# What a helical patch on a DUF6457 protein asks of a minibinder

The target is a DUF6457 domain-containing protein from Actinomycetes; the sequence shown may be only one domain of it. Poses and binding effects alike are calculated here, and nothing was measured at the bench.

Target: MSENDEILQDWARRLAERLGVPLEQVPVDDILGLAGVAAHQVIRPAAPLTTYLVGFAAGLSVAGGEGGDRPGPAMELYAEAARRLAHRVAAEREAGESTS

The site is mostly helical. Leu60, Pro73, Ala74, Leu77, Tyr78 and Ala81 give it a largely hydrophobic middle, and Glu66 and Gly67 form a loop at one side. Glu76 and Glu80 add negative charge, while Arg83, Arg84, His87 and Arg88 make the far end basic.

The binder is a 94-residue helical minibinder. Helices 2 and 3 hold most of the positions discussed below. Each step changes the best design so far, called the reference.

Starting binder: SEEIERLADELERVADELEKDEEYRHVARQVRYIVKIVRIALRMGLGRQVKEFVIREIRELKSELSRVESEAIAELKAAADRIADEIIEAILRQ

Backbone model:
Amino acid sequence: MSENDEILQDWARRLAERLGVPLEQVPVDDILGLAGVAAHQVIRPAAPLTTYLVGFAAGLSVAGGEGGDRPGPAMELYAEAARRLAHRVAAEREAGESTS
Amino acid sequence: SEEIERLADELERVADELEKDEEYRHVARQVRYIVKIVRIALRMGLGRQVKEFVIREIRELKSELSRVESEAIAELKAAADRIADEIIEAILRQ
Repeated sequence: MSENDEILQDWARRLAERLGVPLEQVPVDDILGLAGVAAHQVIRPAAPLTTYLVGFAAGLSVAGGEGGDRPGPAMELYAEAARRLAHRVAAEREAGESTS
Repeated sequence: SEEIERLADELERVADELEKDEEYRHVARQVRYIVKIVRIALRMGLGRQVKEFVIREIRELKSELSRVESEAIAELKAAADRIADEIIEAILRQ
């Protein structure tokens, strides 16, 4: 386990505790993966924007009674959609570049 | 729902067949995405917001499939399109 992994895990624990978010409901690796996809496929600043929007959408779903009291499946649903959209945007950009 | 689960399994088999040909692997990925979100949605429970979201994504898949012009996968495209419609109808009955 790298030093950076330890720093990140400690940060996630401390922040979740301060915000009142159960840490077991914070899918850190999935969030990092989503951020990476957005940064690479769209543009680097898209990473924080994408993780925010997906988390917000998941929160709205749980608040509306969907997915019970656990945000995990909601996060998974919207994260999958975000990844697909990011890849589609990248493909469209490459196709436009090839034809121009 | 057991019906939607069965339909997702059928759609996954179509994606598996599409994936065998590297030329159509991108089509297979599109179909497999729908399988994945349908399965996640079933775990969440099909509330109104989730139903509407999933149906919109399935309709987008159908539109994307209609733009793929290929006799080689015409039967697989037709199967995916039919199963997608069945999934939408089953979701609306929930």

## 1. Q49R

This substitution sits on helix 3 of the binder. It comes out ahead in the prediction and becomes the reference. The starting design has no pose the model is sure of, so Gln49's old contacts can't be read. Arg49 lies against target Leu60, and its backbone hydrogen-bonds to Glu66. The longer side chain probably covers Leu60 better than Gln could.

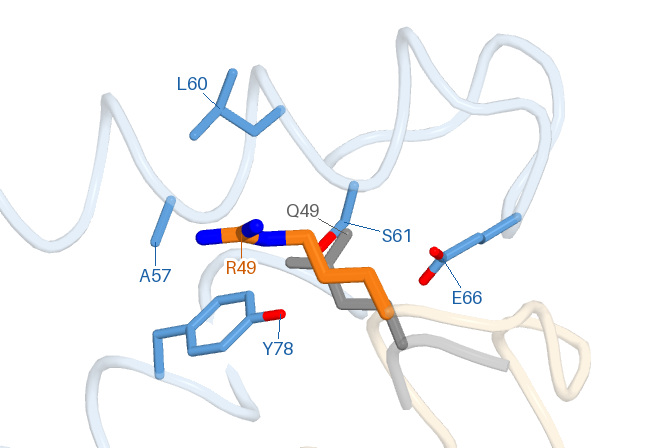
Close-up of Q49R, with the old side chain in gray, the new one in orange and target residues Ala57, Leu60, Ser61, Glu66 and Tyr78 in blue. Here and below, any dashes link polar atoms that lie close in one sampled model; the text follows the consensus of the predictions, so the two can differ.

## 2. V50I, F53Y and E64T

These three helix 3 substitutions together make a far poorer predicted binder, so the reference stays at step 1. There, Val50 touches Glu66 and hydrogen-bonds to it through its backbone, Phe53 covers Leu77, Tyr78 and Ala81, and Glu64 forms salt bridges with Arg84 and Arg88. The variant has no reliable pose. Thr64 can't carry the negative charge that pairs with those arginines, which may contribute, but the three effects aren't separated.

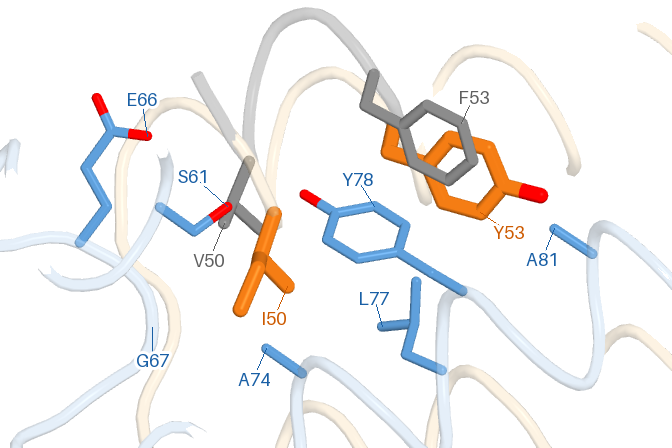
Close-up of V50I and F53Y, with target residues Ser61, Glu66, Gly67, Ala74, Leu77, Tyr78 and Ala81.

## 3. Y33F, F53L and I91V

With this trio, on helices 2, 3 and 4 in turn, computed binding goes up, and all three carry forward. Tyr33 rests on Glu80, Ala81 and Arg84; Phe33 rests on Glu80, Arg83, Arg84 and His87. Leu53 keeps Phe53's contacts with Leu77, Tyr78 and Ala81, and residue 91 has no steady contact either way. Nearby, Arg29 now meets His87 and Gln30 hydrogen-bonds to Arg84. Phe33's wider contact with the basic end may help, though no single substitution can claim the gain.

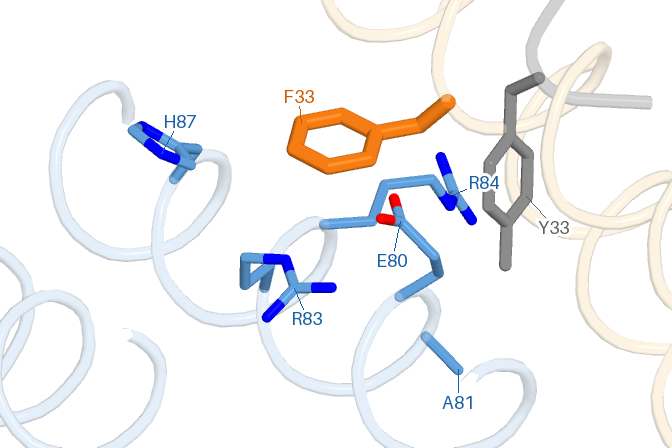
Close-up of Y33F, with target residues Glu80, Ala81, Arg83, Arg84 and His87.

## 4. I34E, K36N and M44F

All three lie on helix 2, and with them the modelled interaction gets much weaker. The reference remains the step 3 design. In it, Ile34 sits against Arg84, Lys36 against Glu80, and Met44 against Gly67, Pro73, Ala74 and Leu77. The model finds no dependable pose for the variant, so the new contacts are unknown. Asn36 gives up a positive charge beside Glu80, one plausible cost among several.

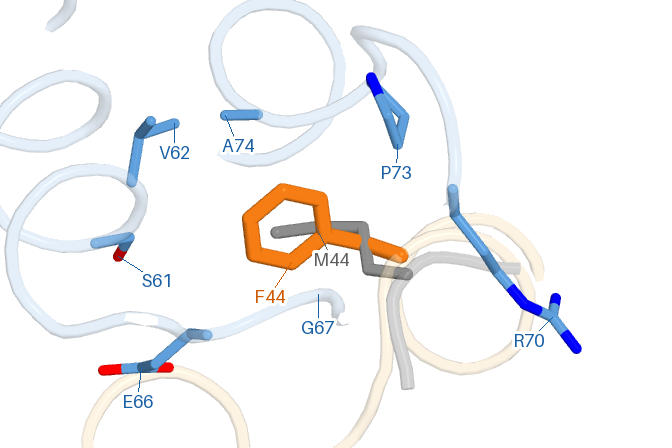
Close-up of M44F, with target residues Ser61, Val62, Glu66, Gly67, Arg70, Pro73 and Ala74.

## 5. R29L, I34V, R43L and A84L

Three helix 2 substitutions and one on helix 4 raise predicted affinity as a set, and the set becomes the reference. Leu29 still touches His87 but loses Arg29's hydrogen bond to it. Val34 stays against Arg84. Arg43 trades a salt bridge with Glu76 for Leu43's contact with Pro73, and residue 84 has no steady target contact before or after. Polar contacts are lost yet the prediction improves, perhaps because Leu43 suits Pro73 as a hydrophobic neighbor.

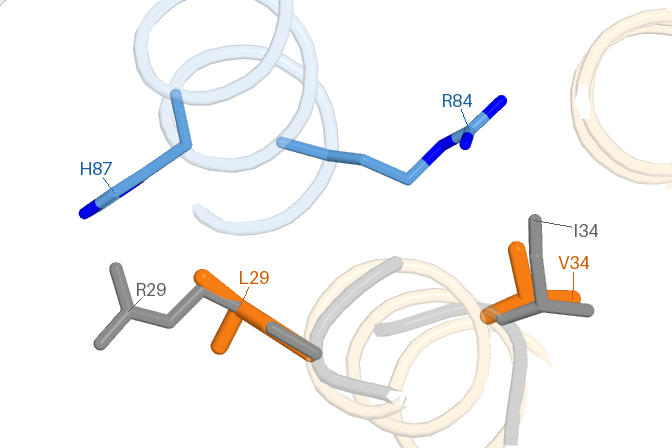
Close-up of R29L and I34V, with target residues Arg84 and His87.

## 6. E64Q

Made alone on helix 3, this substitution is a poorer predicted binder than the reference, which doesn't change. Glu64 forms salt bridges with Arg84 and Arg88 and also lies against Arg88. Gln64 keeps the contact with Arg88 and hydrogen-bonds to Arg84, but it is neutral. The likely cost is the lost charge pairing with two arginines, and here no other substitution blurs the comparison.

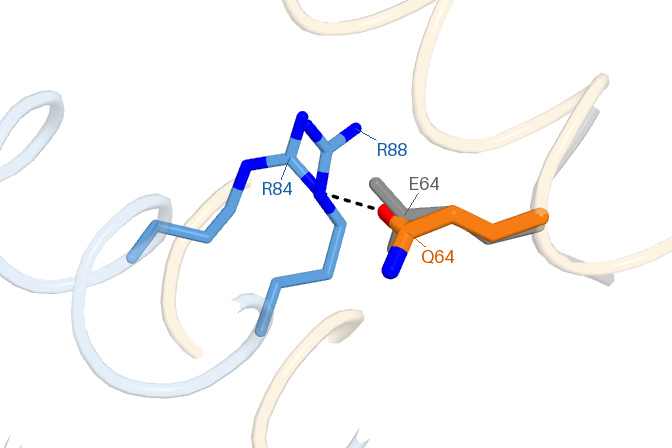
Close-up of E64Q, with target residues Arg84 and Arg88.

## 7. F33T, M44L and R48I

Computed binding goes down sharply with this set, two substitutions on helix 2 and one on helix 3, so the step 5 design is still the reference. Thr33 keeps Glu80 and Arg84 but loses Phe33's contacts with Arg83 and His87. Leu44 holds on to most of Met44's surroundings, losing Glu66 while gaining a backbone hydrogen bond with Gly67. Residue 48 keeps its backbone hydrogen bond to Glu66. Contacts from Leu29 and Gln30 also disappear. Thr33's small size is a reasonable suspect, not a proven one.

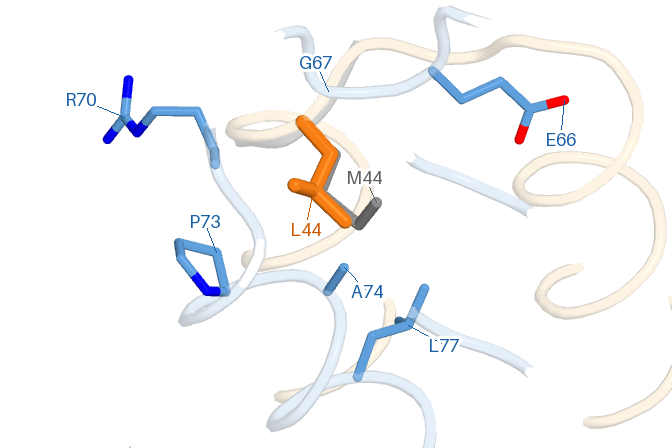
Close-up of M44L, with target residues Glu66, Gly67, Arg70, Pro73, Ala74 and Leu77.

## 8. F33Y and K36H

This helix 2 pair comes out far behind in the prediction, and the reference holds. Tyr33 keeps every target contact of Phe33 and adds a hydrogen bond to His87. His36 still touches Glu80, but a hydrogen bond replaces Lys36's salt bridge. Losing that full positive charge may matter. Even so, the contacts look too similar to account for so large a drop.

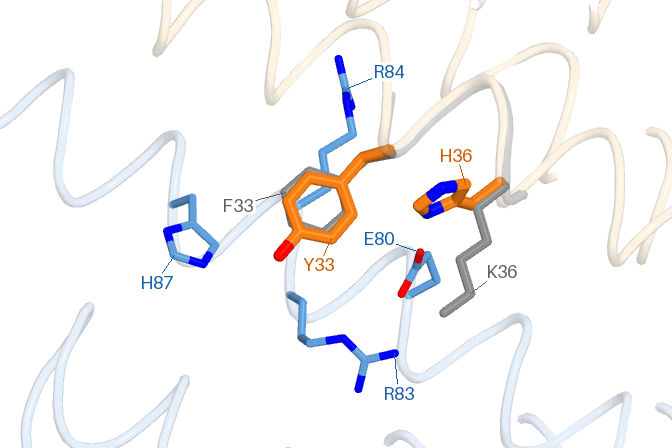
Close-up of F33Y and K36H, with target residues Glu80, Arg83, Arg84 and His87.

## 9. F33D and I37N

Both substitutions put a polar side chain on helix 2, and the modelled interaction becomes far weaker; neither is kept. In the reference, Phe33 covers Glu80, Arg83, Arg84 and His87, while Ile37 covers Leu77, Glu80 and Ala81. The variant has no trustworthy pose. Asn37 is probably a poor match for Leu77 and Ala81, which favor a hydrophobic partner, but the pair can't be split.

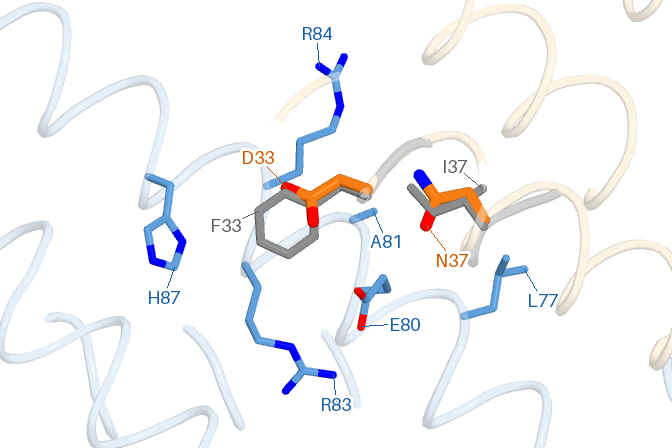
Close-up of F33D and I37N, the variant laid onto the earlier design's pose, with target residues Leu77, Glu80, Ala81, Arg83, Arg84 and His87.

## 10. F33Y, V34W, K36R and E60Y

Three substitutions on helix 2 and one on helix 3 add up to a much poorer predicted binder, leaving the reference in place. It has Val34 against Arg84, Lys36 paired with Glu80, and Glu60 in a salt bridge with Arg88. The model can't place the variant with confidence. Trp34 is far bulkier than Val and may not fit the same space, though any of the four could be responsible.

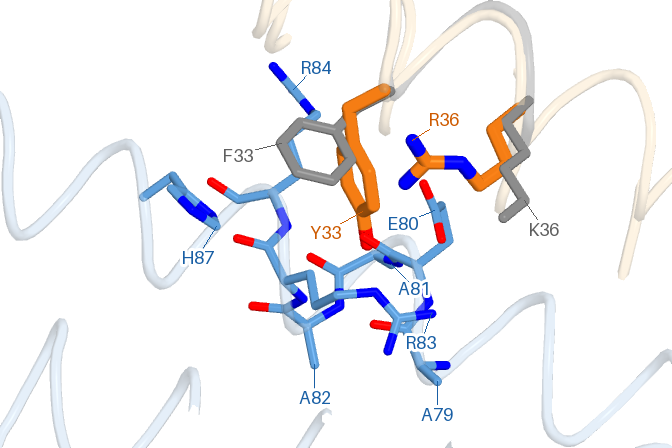
Close-up of F33Y and K36R, the variant laid onto the earlier design's pose, with target residues Ala79, Glu80, Ala81, Ala82, Arg83, Arg84 and His87.

## 11. L29R

Predicted affinity decreases with this single helix 2 substitution, so Leu29 stays in the reference. Arg29 still lies against His87 and adds a hydrogen bond to it, so the contact list alone would suggest the opposite result. One possible reason is that another positive charge is unwelcome near the target's basic end.

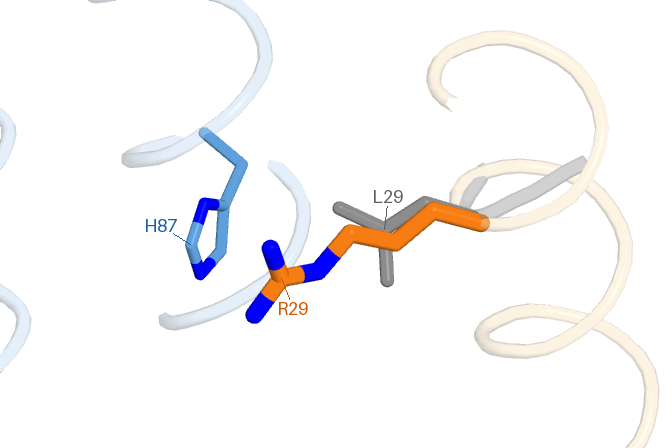
Close-up of L29R, with target residue His87.

## 12. V34G, L43R and M44I

Computed binding falls a long way when these helix 2 substitutions are combined, and the reference is unchanged. It has Val34 on Arg84, Leu43 on Pro73, and Met44 reaching Glu66, Gly67, Pro73, Ala74 and Leu77. No firm pose emerges for the variant. Gly34 has no side chain to cover Arg84, a likely loss, but the share of each substitution is unknown.

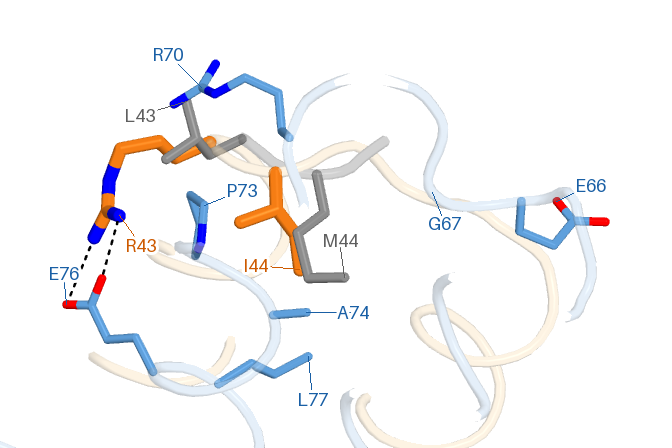
Close-up of M44I and L43R, with target residues Glu66, Gly67, Arg70, Pro73, Ala74, Glu76 and Leu77.

## 13. L29W, V34N, R49K and E64D

Split between helices 2 and 3, these four make the design a far poorer predicted binder, and the reference stands. Its Leu29 meets His87, Val34 meets Arg84, Arg49 covers Leu60 and Glu66, and Glu64 pairs with Arg84 and Arg88. The variant's pose is too uncertain to read. Lys49 and Asp64 preserve charge, so charge loss at those positions can't be the explanation; size may be, at any of several positions.

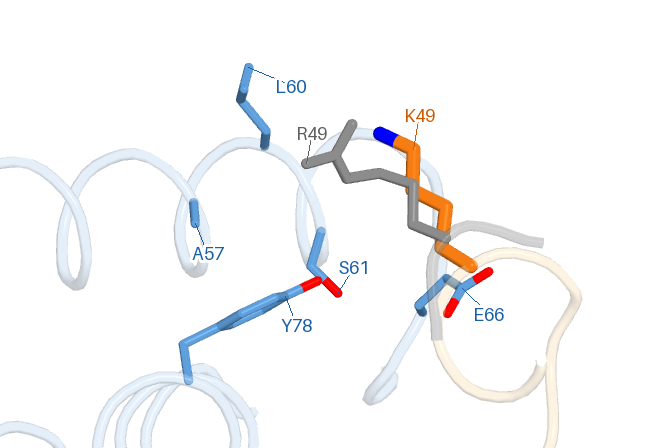
Close-up of R49K, with target residues Ala57, Leu60, Ser61, Glu66 and Tyr78.

## 14. F33I, L43E and L61F

This set, two substitutions on helix 2 and one on helix 3, lands far behind the reference in the prediction and is dropped. Ile33 keeps Glu80, Arg83 and Arg84 but loses His87. Glu43 has only a marginal contact with Pro73, where Leu43 sits firmly. Residue 61 is at the edge of Arg84 in both versions. Contacts from Val34, Ile37 and Glu57 vanish too. A charged Glu43 is probably a poor partner for Pro73.

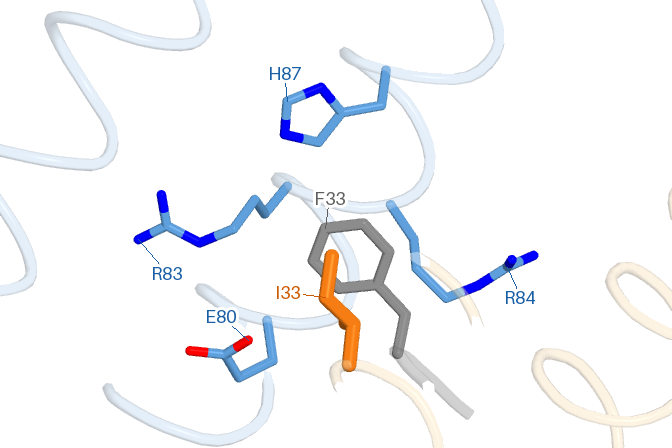
Close-up of F33I, with target residues Glu80, Arg83, Arg84 and His87.

## 15. V27A and E60D

One substitution on helix 2 and one on helix 3 give a stronger modelled interaction, and both enter the reference. Residue 27 has no steady target contact before or after. Glu60 forms a salt bridge with Arg88; Asp60 forms them with Arg84 and Arg88. His26 gains contact with Ala91, while Glu57 loses a backbone hydrogen bond to Arg84. The extra charge pairing may explain the gain, though V27A isn't ruled out.

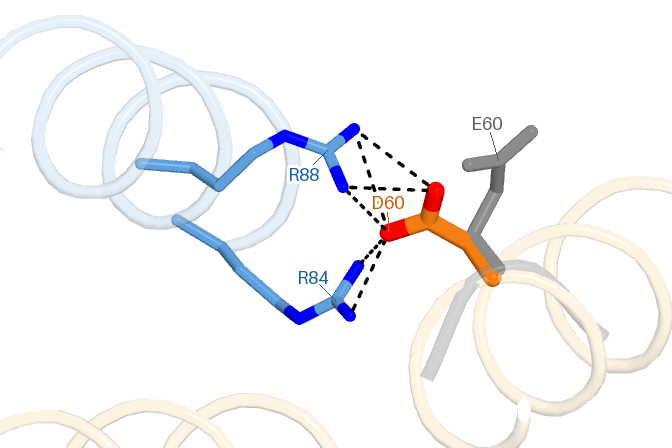
Close-up of E60D, with target residues Arg84 and Arg88.

## 16. F33Y and D60E

The second substitution restores the earlier Glu60, and the pair is a poorer predicted binder, so Phe33 and Asp60 remain. Tyr33 adds contact with Glu80 and a hydrogen bond to His87, yet that doesn't rescue the prediction. Glu60 pairs only with Arg88, losing Arg84. The missing salt bridge is a fair suspect, but the two changes aren't separated.

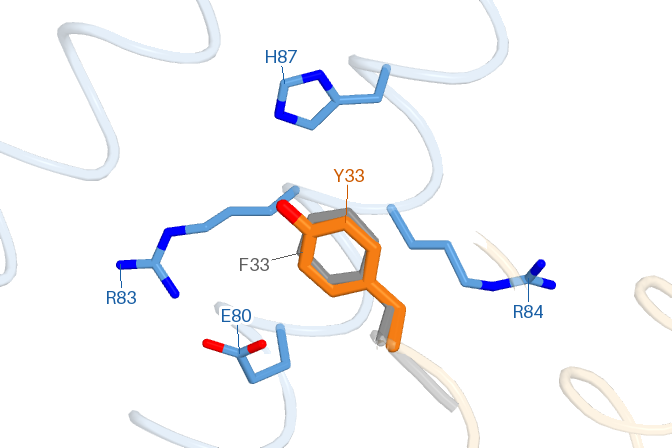
Close-up of F33Y, with target residues Glu80, Arg83, Arg84 and His87.

## What this target wants from a binder

The step 15 design is the best overall, and it is predicted to bind far better than the start, with a confident modelled interface. Whether it really binds is unknown.

Final binder: SEEIERLADELERVADELEKDEEYRHAALQVRFVVKIVRIALLMGLGRRVKELVIREIRDLKSELSRVESEAIAELKAAADRILDEIIEAVLRQ

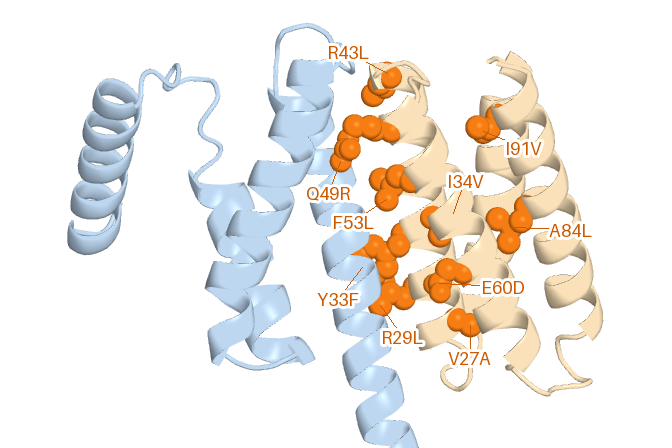
The whole final complex, with the target in pale blue, the binder in pale orange and the side chains that differ from the start as orange spheres.

The predictions favor a hydrophobic face on helix 2. Ile37, Ile40 and Met44 cover the target's center around Leu77, and Leu53 joins them from helix 3. Leu, Ile and Phe at 44 all appear in sets that fare far worse, so Met is the safer choice, though it was never tested alone. At 33, Phe is favored: Tyr, Thr, Asp and Ile all sit in weaker sets, and Tyr's additional hydrogen bond never brings a gain.

At the basic end, acidic side chains are favored on helix 3. Glu64 has the clearest support, since neutral Gln alone weakens the prediction. Asp60 looks better than Glu, with some doubt because other substitutions came along each time. Leu29 beats Arg in a direct comparison. Val34 is best kept modest in size and nonpolar, and Lys36 suits Glu80; both readings rest on combined changes.

Near the loop, Arg49 is favored over Gln in a clean test, and the backbones of residues 48 to 50 hydrogen-bond to Glu66. Leu43 suits Pro73, while Arg or Glu there appears only in weaker sets. What to avoid, then, is polar groups against the hydrophobic center, lost negative charge facing Arg84 and Arg88, and trust in an added hydrogen bond as proof of better binding.